# Side-chain swaps in a minibinder against an MPN domain protein

The target was an MPN domain-containing protein from Chloroflexota, possibly one domain of a longer chain. Its binding site was made up of helices, neighboring loops and a few strand residues.

Target sequence: MLTIERPFLDQMLQHLQAEYPLEGCGLLAGDGMGWITAVYPIYNILQSPTNYEMDPRQQIQVFLNIEANGWQMVAIFHSHPQGPESPSPTDIALAFYPEAAHIIVSLQNRTAPIVRAFTIEAQTVTEQTITIM

The starting design was an 86-residue minibinder: MITVEAFRERNARGRTIITVLFTIERDGREYDLILRFFADEPDTPPRHAYPISYGYRERLRRLERVEELDARAEAFLDINEDLLDQ

Structure prediction before any mutation:
Amino acid sequence: MLTIERPFLDQMLQHLQAEYPLEGCGLLAGDGMGWITAVYPIYNILQSPTNYEMDPRQQIQVFLNIEANGWQMVAIFHSHPQGPESPSPTDIALAFYPEAAHIIVSLQNRTAPIVRAFTIEAQTVTEQTITIM
Amino acid sequence: MITVEAFRERNARGRTIITVLFTIERDGREYDLILRFFADEPDTPPRHAYPISYGYRERLRRLERVEELDARAEAFLDINEDLLDQ
Repeated sequence: MLTIERPFLDQMLQHLQAEYPLEGCGLLAGDGMGWITAVYPIYNILQSPTNYEMDPRQQIQVFLNIEANGWQMVAIFHSHPQGPESPSPTDIALAFYPEAAHIIVSLQNRTAPIVRAFTIEAQTVTEQTITIM
Repeated sequence: MITVEAFRERNARGRTIITVLFTIERDGREYDLILRFFADEPDTPPRHAYPISYGYRERLRRLERVEELDARAEAFLDINEDLLDQ
């Protein structure tokens, strides 16, 4: 279960909406107790509406910042600008973080984004509850 | 300093997935970066995986090692030389 306070949810959605129609991506930090502590938008070096690859320099900078604050990386997020609200076959096949949430934001309806979270382990997808506060 | 290790596994659909682990030593710290991609689709972009918690290196090292580095991993090294080279 992942608890997201409204300002963090808004930060994530603002970034993803600004990247539309390209896939946006980034990382979330947490306190280890299920609460989000920071949102880290990251540049998608593919600049593609159907795939993403996080800029590796920004990725390393984000991990250093998370570590310096005593936080943990708890979620990976990306958007599906015209795709479904669930992980793609590629997302499932190439997932590597069984302990982290994979947050998918569908922007198929941009006025009503759909936000869902999953864990992906050994090709098994399990939906996680997001609580917004 | 950069250490590069490559591993392979098959997914449930019989596709071969390559995982490349870069271990980067920089400023007295150690960082990991992982690339994952399908071996049989050379046009498929790699996915980066992030440094993760407990046990992922052990899980990777139980996989079959690959001695030859895939061209996508070589291209990543070439493009990001100053990021990966301390």

All structures and outcomes described here were computed from predictions of the interface, and none was measured. Each mutant was built on the working design, meaning the best one up to that point, and was compared with it.

1. The first mutant combined Arg47→Lys and Tyr50→Arg. Arg47, in a binder loop, had formed a salt bridge with target Asp91, hydrogen-bonded to Asn51 and rested against Tyr52 and Leu94. Tyr50, on the binder's fourth strand, had touched target Phe63, Ile76 and Tyr97. By the model, this mutant was less likely to bind, and it was set aside. It could not be placed reliably on the target. A charge among the largely nonpolar neighbors of position 50 may have been costly, but the two swaps could not be separated.

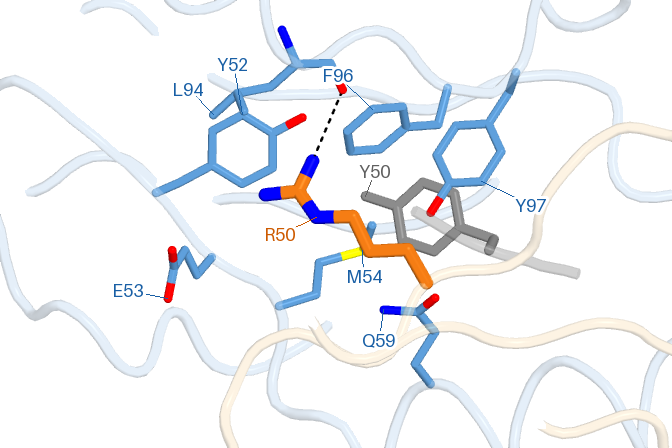
Tyr50→Arg, with the old side chain in gray, the new one in orange and target residues, including Tyr52, Leu94, Phe96 and Tyr97, in blue. Dashes in these pictures mark polar contacts in a single prediction; the text goes by what most predictions agree on, which may be fewer bonds.

2. Leu33→Val was paired with Tyr50→Pro. Leu33, on the binder's third strand, had only grazed target Gln59, while Tyr50 had lain against target Phe63, Ile76 and Tyr97. The model rated the pair less likely to bind, so the starting design stayed. No dependable binding arrangement emerged. Proline lacks both an aromatic ring and the backbone NH that strands use for pairing, which made it the more plausible cause.

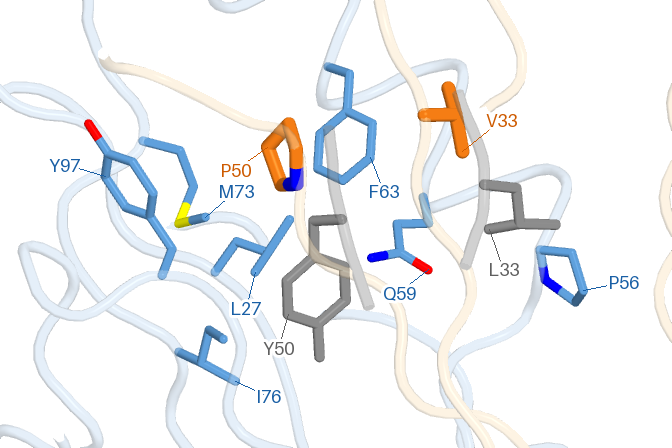
Tyr50→Pro and Leu33→Val, with target residues including Gln59, Phe63, Ile76 and Tyr97.

3. Two binder loop residues changed in Arg13→Val and Arg47→Gly. Arg13 had brushed target Pro89, and Arg47 had engaged target Asn51, Tyr52, Asp91 and Leu94. This mutant was far more likely to bind, by the model, and became the working design. The binder shifted on the target: Gly47 made a backbone hydrogen bond to target Glu53, and Val13 had no consistent partner. Binder Ile17 traded target Ala93 for Phe96, while binder Arg26 and Ile34 reached target Leu64 and Tyr97, respectively. Glycine's flexibility may have allowed the new seating, though neither swap was tested alone.

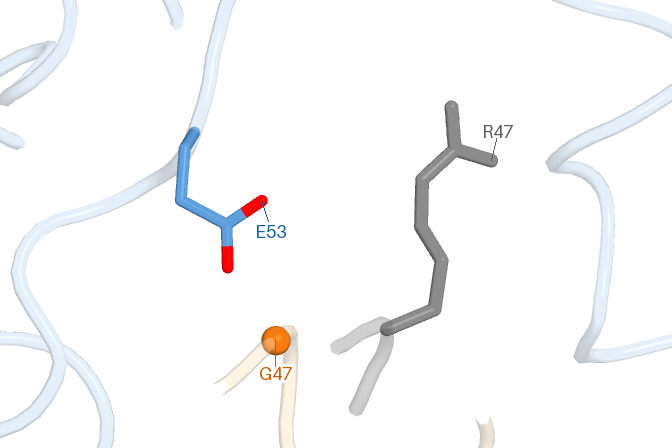
Arg47→Gly beside target Glu53, with the old binder superimposed on the new pose.

4. Next came Arg36→Trp, Phe76→Val and Leu83→Tyr. Arg36, on the binder's third strand, had hydrogen-bonded to the backbone of target Phe96 and leaned on Phe96 and Tyr97. On the binder's second helix, Phe76 had touched target Pro56 and Ile60, and Leu83 had touched target Arg57 and Ile60. Predicted binding became far less likely, and the swaps were dropped. With no trustworthy placement, the cause was uncertain, but the mutant removed a hydrogen-bonding arginine and reshaped two side chains around target Ile60 at once.

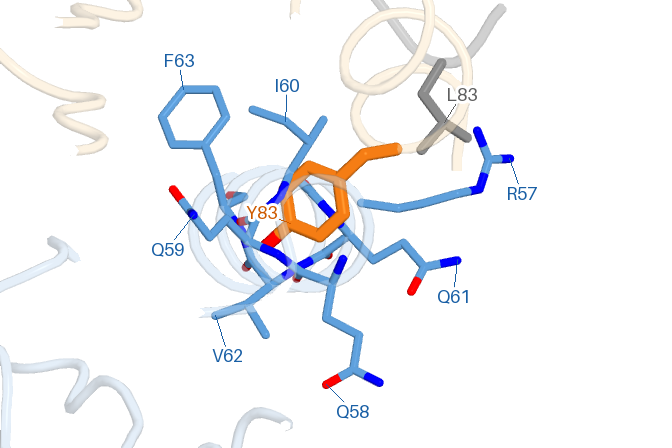
Leu83→Tyr near target Arg57, Ile60 and Gln61, with the mutant superimposed on the earlier design's pose.

5. This mutant carried Gly47→Arg, Pro51→Met and Asn80→Leu. Binder Gly47 had bonded through its backbone to target Glu53, and Pro51, on the fourth strand, had touched target Phe63 and Met73. Asn80, on the second helix, had touched target Ile60 and hydrogen-bonded to the backbone of Pro56. The model found the mutant far more likely to bind, and all three swaps were carried forward. Arg47 regained its earlier partners and added hydrogen bonds to the backbone of target Tyr52 and Met54. Met51 kept the proline's contacts and extended to target Ile66 and Glu67, while Leu80 lay against target Ile60. Fuller nonpolar packing probably helped. Since Arg47 had left in one favorable combination and returned in another, its own contribution remained unclear.

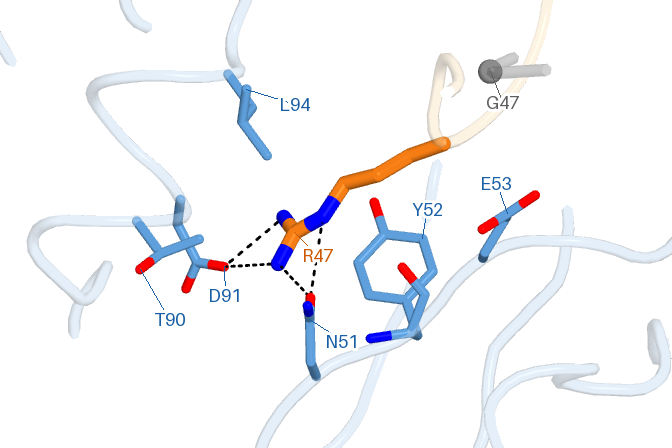
Gly47→Arg, with target residues including Asn51, Tyr52, Asp91 and Leu94.

6. Leu35→Pro, Tyr50→Phe and Leu80→Arg were tried together. Leu35, on the binder's third strand, had made only glancing contact with target Tyr97. Tyr50 had sat among target Met73, Ile76, Tyr97 and Ala100, and Leu80 against target Ile60. The result was far less likely to bind, by the model, and was discarded. Its position on the target was unresolved. A proline in a strand, a lost hydroxyl or a charge beside target Ile60 could each have contributed.

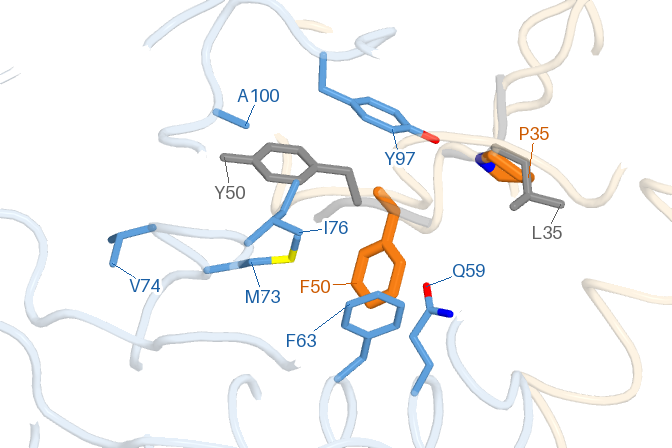
Tyr50→Phe and Leu35→Pro near target Met73, Ile76 and Tyr97, with the mutant superimposed on the earlier design's pose.

7. Met51→Gln was made alone, replacing a binder side chain that had spanned target Phe63, Ile66, Glu67 and Met73. The model judged it less likely to bind, and methionine stayed. Gln51 still touched target Phe63 and Met73 and gained hydrogen bonds to Glu67 and the Met73 backbone, but it lost Ile66. Glutamine is similar to methionine in length, so polarity was the likely problem. Burying an amide strips water from it, a cost that new hydrogen bonds do not always repay.

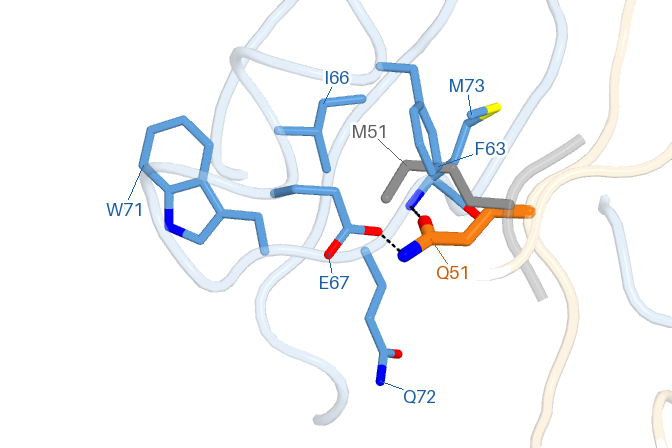
Met51→Gln, with target residues including Phe63, Ile66, Glu67 and Met73.

8. Tyr31→Leu changed a residue on the binder's third strand that had rested on target Glu67. This mutant was more likely to bind, by the model, and took over as the working design. Leu31 touched target Phe63 as well as Glu67. Nearby, binder Arg26 gained a salt bridge with target Glu67, and binder Arg29 settled against the same glutamate. The smaller leucine seemed to fit the target helix more closely while leaving room for the arginines.

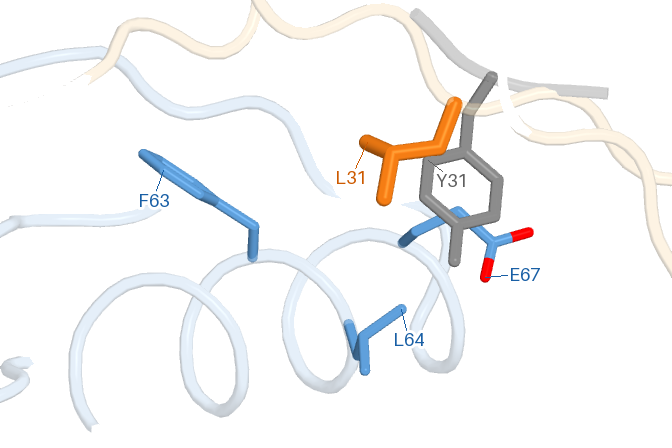
Tyr31→Leu, with target Phe63, Leu64 and Glu67.

9. Tyr50→Leu, Met51→Val and Ser53→His altered the binder's fourth strand and the following loop. Tyr50 had touched target Met73, Ile76, Phe96 and Tyr97 and hydrogen-bonded to the backbone of Leu94 and Phe96. Met51 had covered target Phe63, Ile66, Glu67 and Met73, and Ser53 had hydrogen-bonded to target Tyr97 and Glu99. Binding was far less likely in the model, and nothing was kept. Leu50 touched target Met73, Tyr97 and Glu99 without the tyrosine's hydrogen bonds, Val51 reached only target Phe63, and His53 found no lasting contact. Shorter reach and lost hydrogen bonds probably acted together.

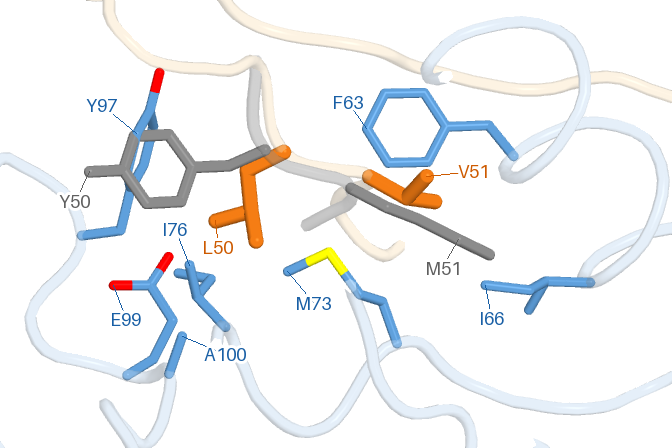
Tyr50→Leu and Met51→Val, with target residues including Phe63, Ile66, Met73, Ile76 and Tyr97.

10. Arg26→Tyr, Ala49→Ser and Leu80→Arg affected separate parts of the binder. Arg26, on the second strand, had paired with target Glu67. Loop residue Ala49 had touched target Phe63 and made a backbone hydrogen bond to Gln59, and Leu80 had met target Ile60. The model rated this mutant far less likely to bind, leaving the working design unchanged. No reliable complex was available to explain why. Tyrosine could not have kept the salt bridge, and Leu80→Arg, shared with mutant 6, was another suspect, though never isolated.

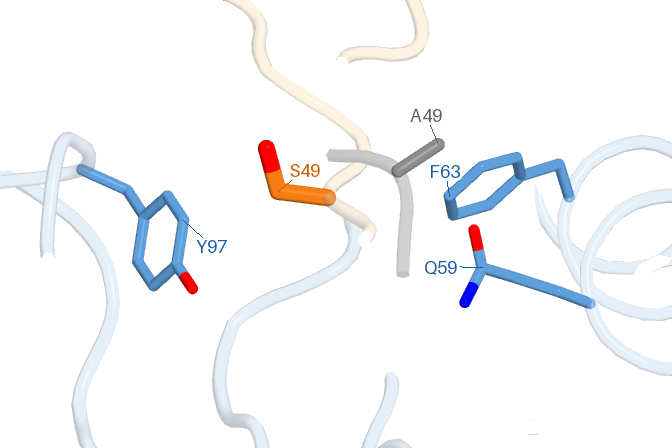
Ala49→Ser, with target Gln59, Phe63 and Tyr97.

11. Phe38→Leu came with Pro45→Val. Phe38, on the binder's third strand, had lain across target Leu94 and Phe96, and loop residue Pro45 had touched target Glu53. The pair was less likely to bind, by the model, and was not retained. Val45 preserved the proline's contact, but Leu38 reached only target Phe96. Losing the broad ring was a plausible cause, as was loosening the loop by removing its proline.

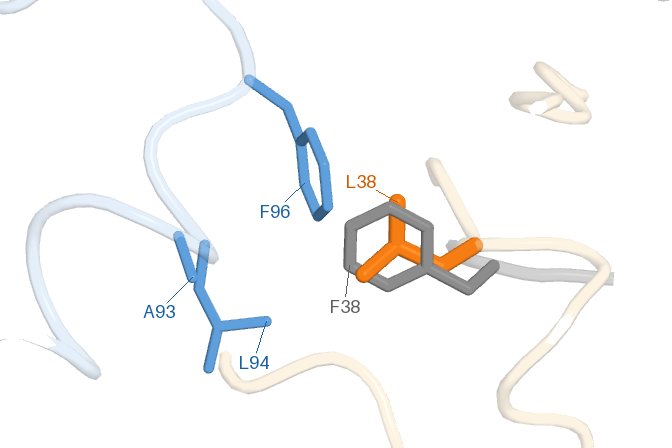
Phe38→Leu, with target Ala93, Leu94 and Phe96.

12. Arg47→Asp and Ala49→Asp fell in the same binder loop. Arg47 had engaged target Asn51, Tyr52, Met54, Asp91 and Leu94, and Ala49 had contacted target Gln59 and Phe63. By the model, the mutant was far less likely to bind, and it was dropped. The binder moved, leaving Asp47 just skimming target Glu53 and Asp49 just skimming target Leu94. New contacts formed elsewhere, but binder Arg26 lost its salt bridge with target Glu67. Target Asp91 and Glu53 probably repelled the newly acidic loop.

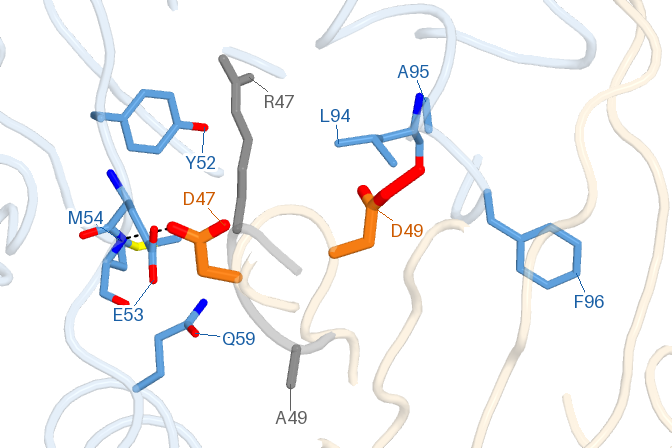
Arg47→Asp and Ala49→Asp, with target residues including Tyr52, Glu53, Gln59 and Leu94.

13. Arg36→Leu, Phe38→Tyr and Ile52→Tyr all lay on binder strands. Arg36 had rested on target Phe96 and hydrogen-bonded to its backbone, Phe38 had touched target Leu94 and Phe96, and Ile52 had touched target Tyr97. The model scored the trio as less likely to bind, so it was set aside. Tyr38 added packing and a hydrogen bond at target Ala93. However, Leu36 kept only the packing on target Phe96, Tyr52 of the binder scarcely reached target Tyr97, and binder Tyr56 lost target Pro98 and Glu99. The losses along this target loop apparently outweighed the gains.

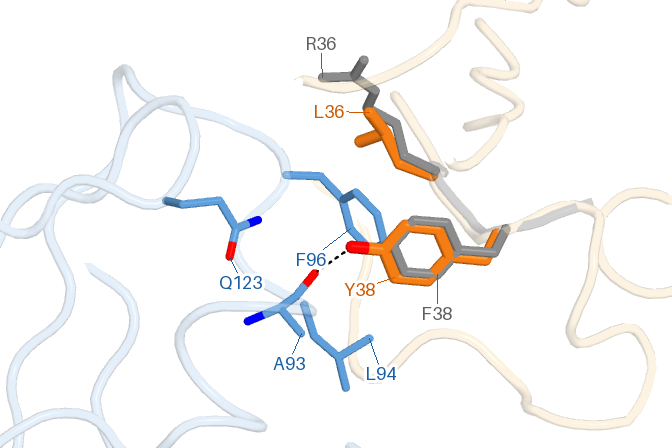
Phe38→Tyr and Arg36→Leu, with target Ala93, Leu94, Phe96 and Gln123.

14. His48→Ala replaced a binder loop residue that had hydrogen-bonded to target Tyr52 and nestled among Tyr52, Met54 and Ile76. Modelled binding became less likely, and histidine stayed. Ala48 made only a backbone hydrogen bond to target Tyr97. Binder Ile34 and Arg36 gained contact with that tyrosine, but binder Tyr50 lost its hydrogen bonds to the target backbone. The histidine ring thus appeared both to fill space and to help position its neighbors.

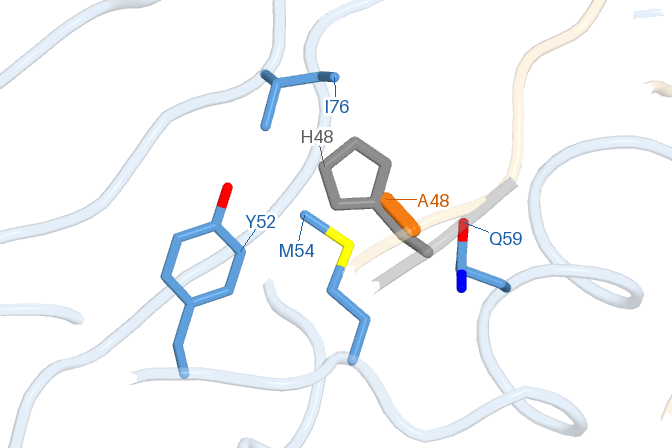
His48→Ala, with target Tyr52, Met54, Gln59 and Ile76.

15. Arg47→Glu was combined with Ala49→Arg. Binder Arg47 had held the salt bridge to target Asp91 among its other contacts, and Ala49 had sat by target Gln59 and Phe63. This mutant came out far less likely to bind in the model and was discarded. The binder changed position, with Glu47 against target Thr90 and Arg49 against target Tyr52, and binder Arg26 and Arg36 lost their polar links to the target. As in mutant 12, an acid near target Asp91 was probably unfavorable, and arginine may have been too large for the alanine's space.

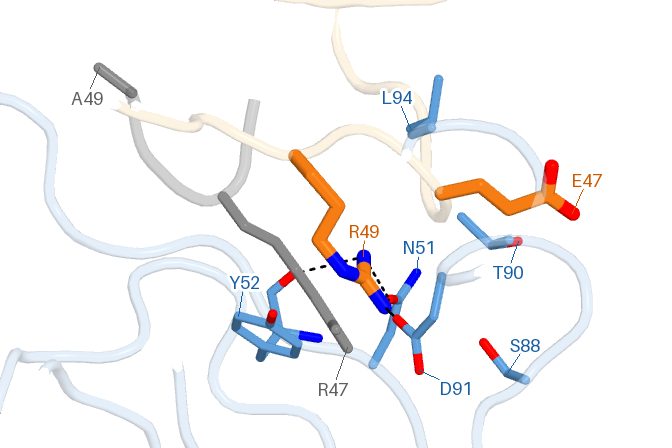
Arg47→Glu and Ala49→Arg near target Tyr52, Thr90, Asp91 and Leu94, with the old binder superimposed on the new pose.

16. Leu33→Val was tried alone, at a binder position that by now touched target Phe63. By the model, the mutant was about as likely to bind as the working design, which kept its leucine. Val33 held the same contact, and binder Phe76 picked up target Pro56. Either branched nonpolar side chain seemed adequate. This pointed toward Tyr50→Pro as the problem in mutant 2, although the surrounding design had since changed.

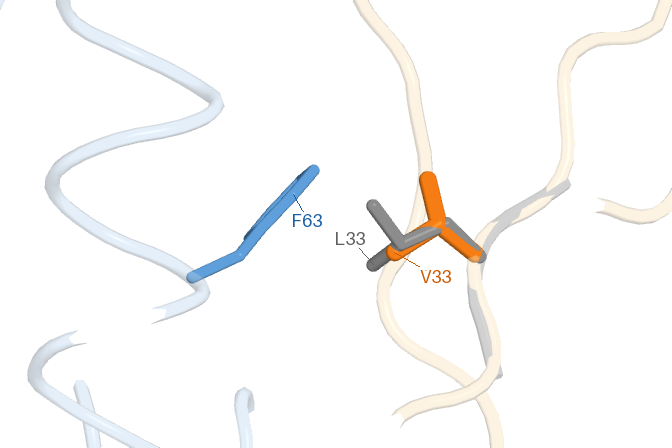
Leu33→Val beside target Phe63.

The best design overall was mutant 8, which had a confidently predicted interface and was far more likely to bind than the start, by the model. It carried Arg13→Val, Tyr31→Leu, Pro51→Met and Asn80→Leu, with position 47 back at arginine.

Its sequence: MITVEAFRERNAVGRTIITVLFTIERDGRELDLILRFFADEPDTPPRHAYMISYGYRERLRRLERVEELDARAEAFLDILEDLLDQ

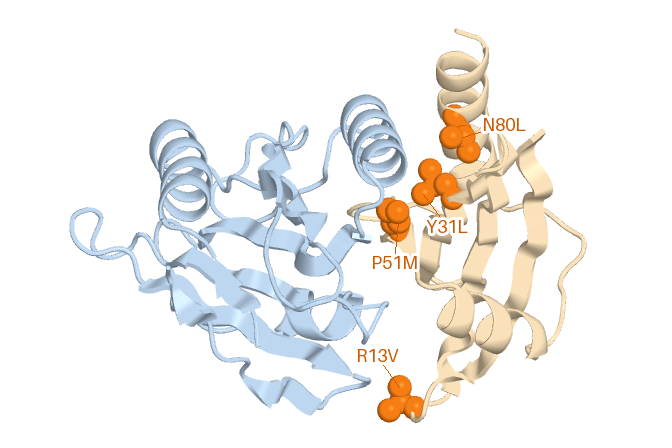
The whole final complex, with the target in pale blue, the binder in pale orange and side chains that differ from the start as orange spheres.

Against this target, the predictions favored an interface centered on binder positions 47 to 53. Single swaps gave the clearest preferences: histidine over alanine at 48, nonpolar methionine over glutamine at 51 and, on the third strand, leucine over tyrosine at 31, the latter two positions facing target Phe63 and Glu67. Position 33 accepted leucine or valine. Combined swaps suggested, less firmly, a small alanine at 49, a tyrosine at 50 that could both pack and hydrogen-bond, and a serine at 53. Arginine at 47 complemented target Asp91, although glycine also appeared in a favored design that sat differently.

Around that center, the favored design set binder Arg36 and Phe38 against target Phe96, binder Arg26 and Arg29 beside target Glu67, and the nonpolar helix face of binder Phe76, Ile79, Leu80 and Leu83 over target Ile60. The predictions disfavored combinations that put an acid at binder position 47, a charge at 49, 50 or 80, or a proline at strand positions 35 or 50. Extra hydrogen bonds did not rescue mutants that gave up close packing.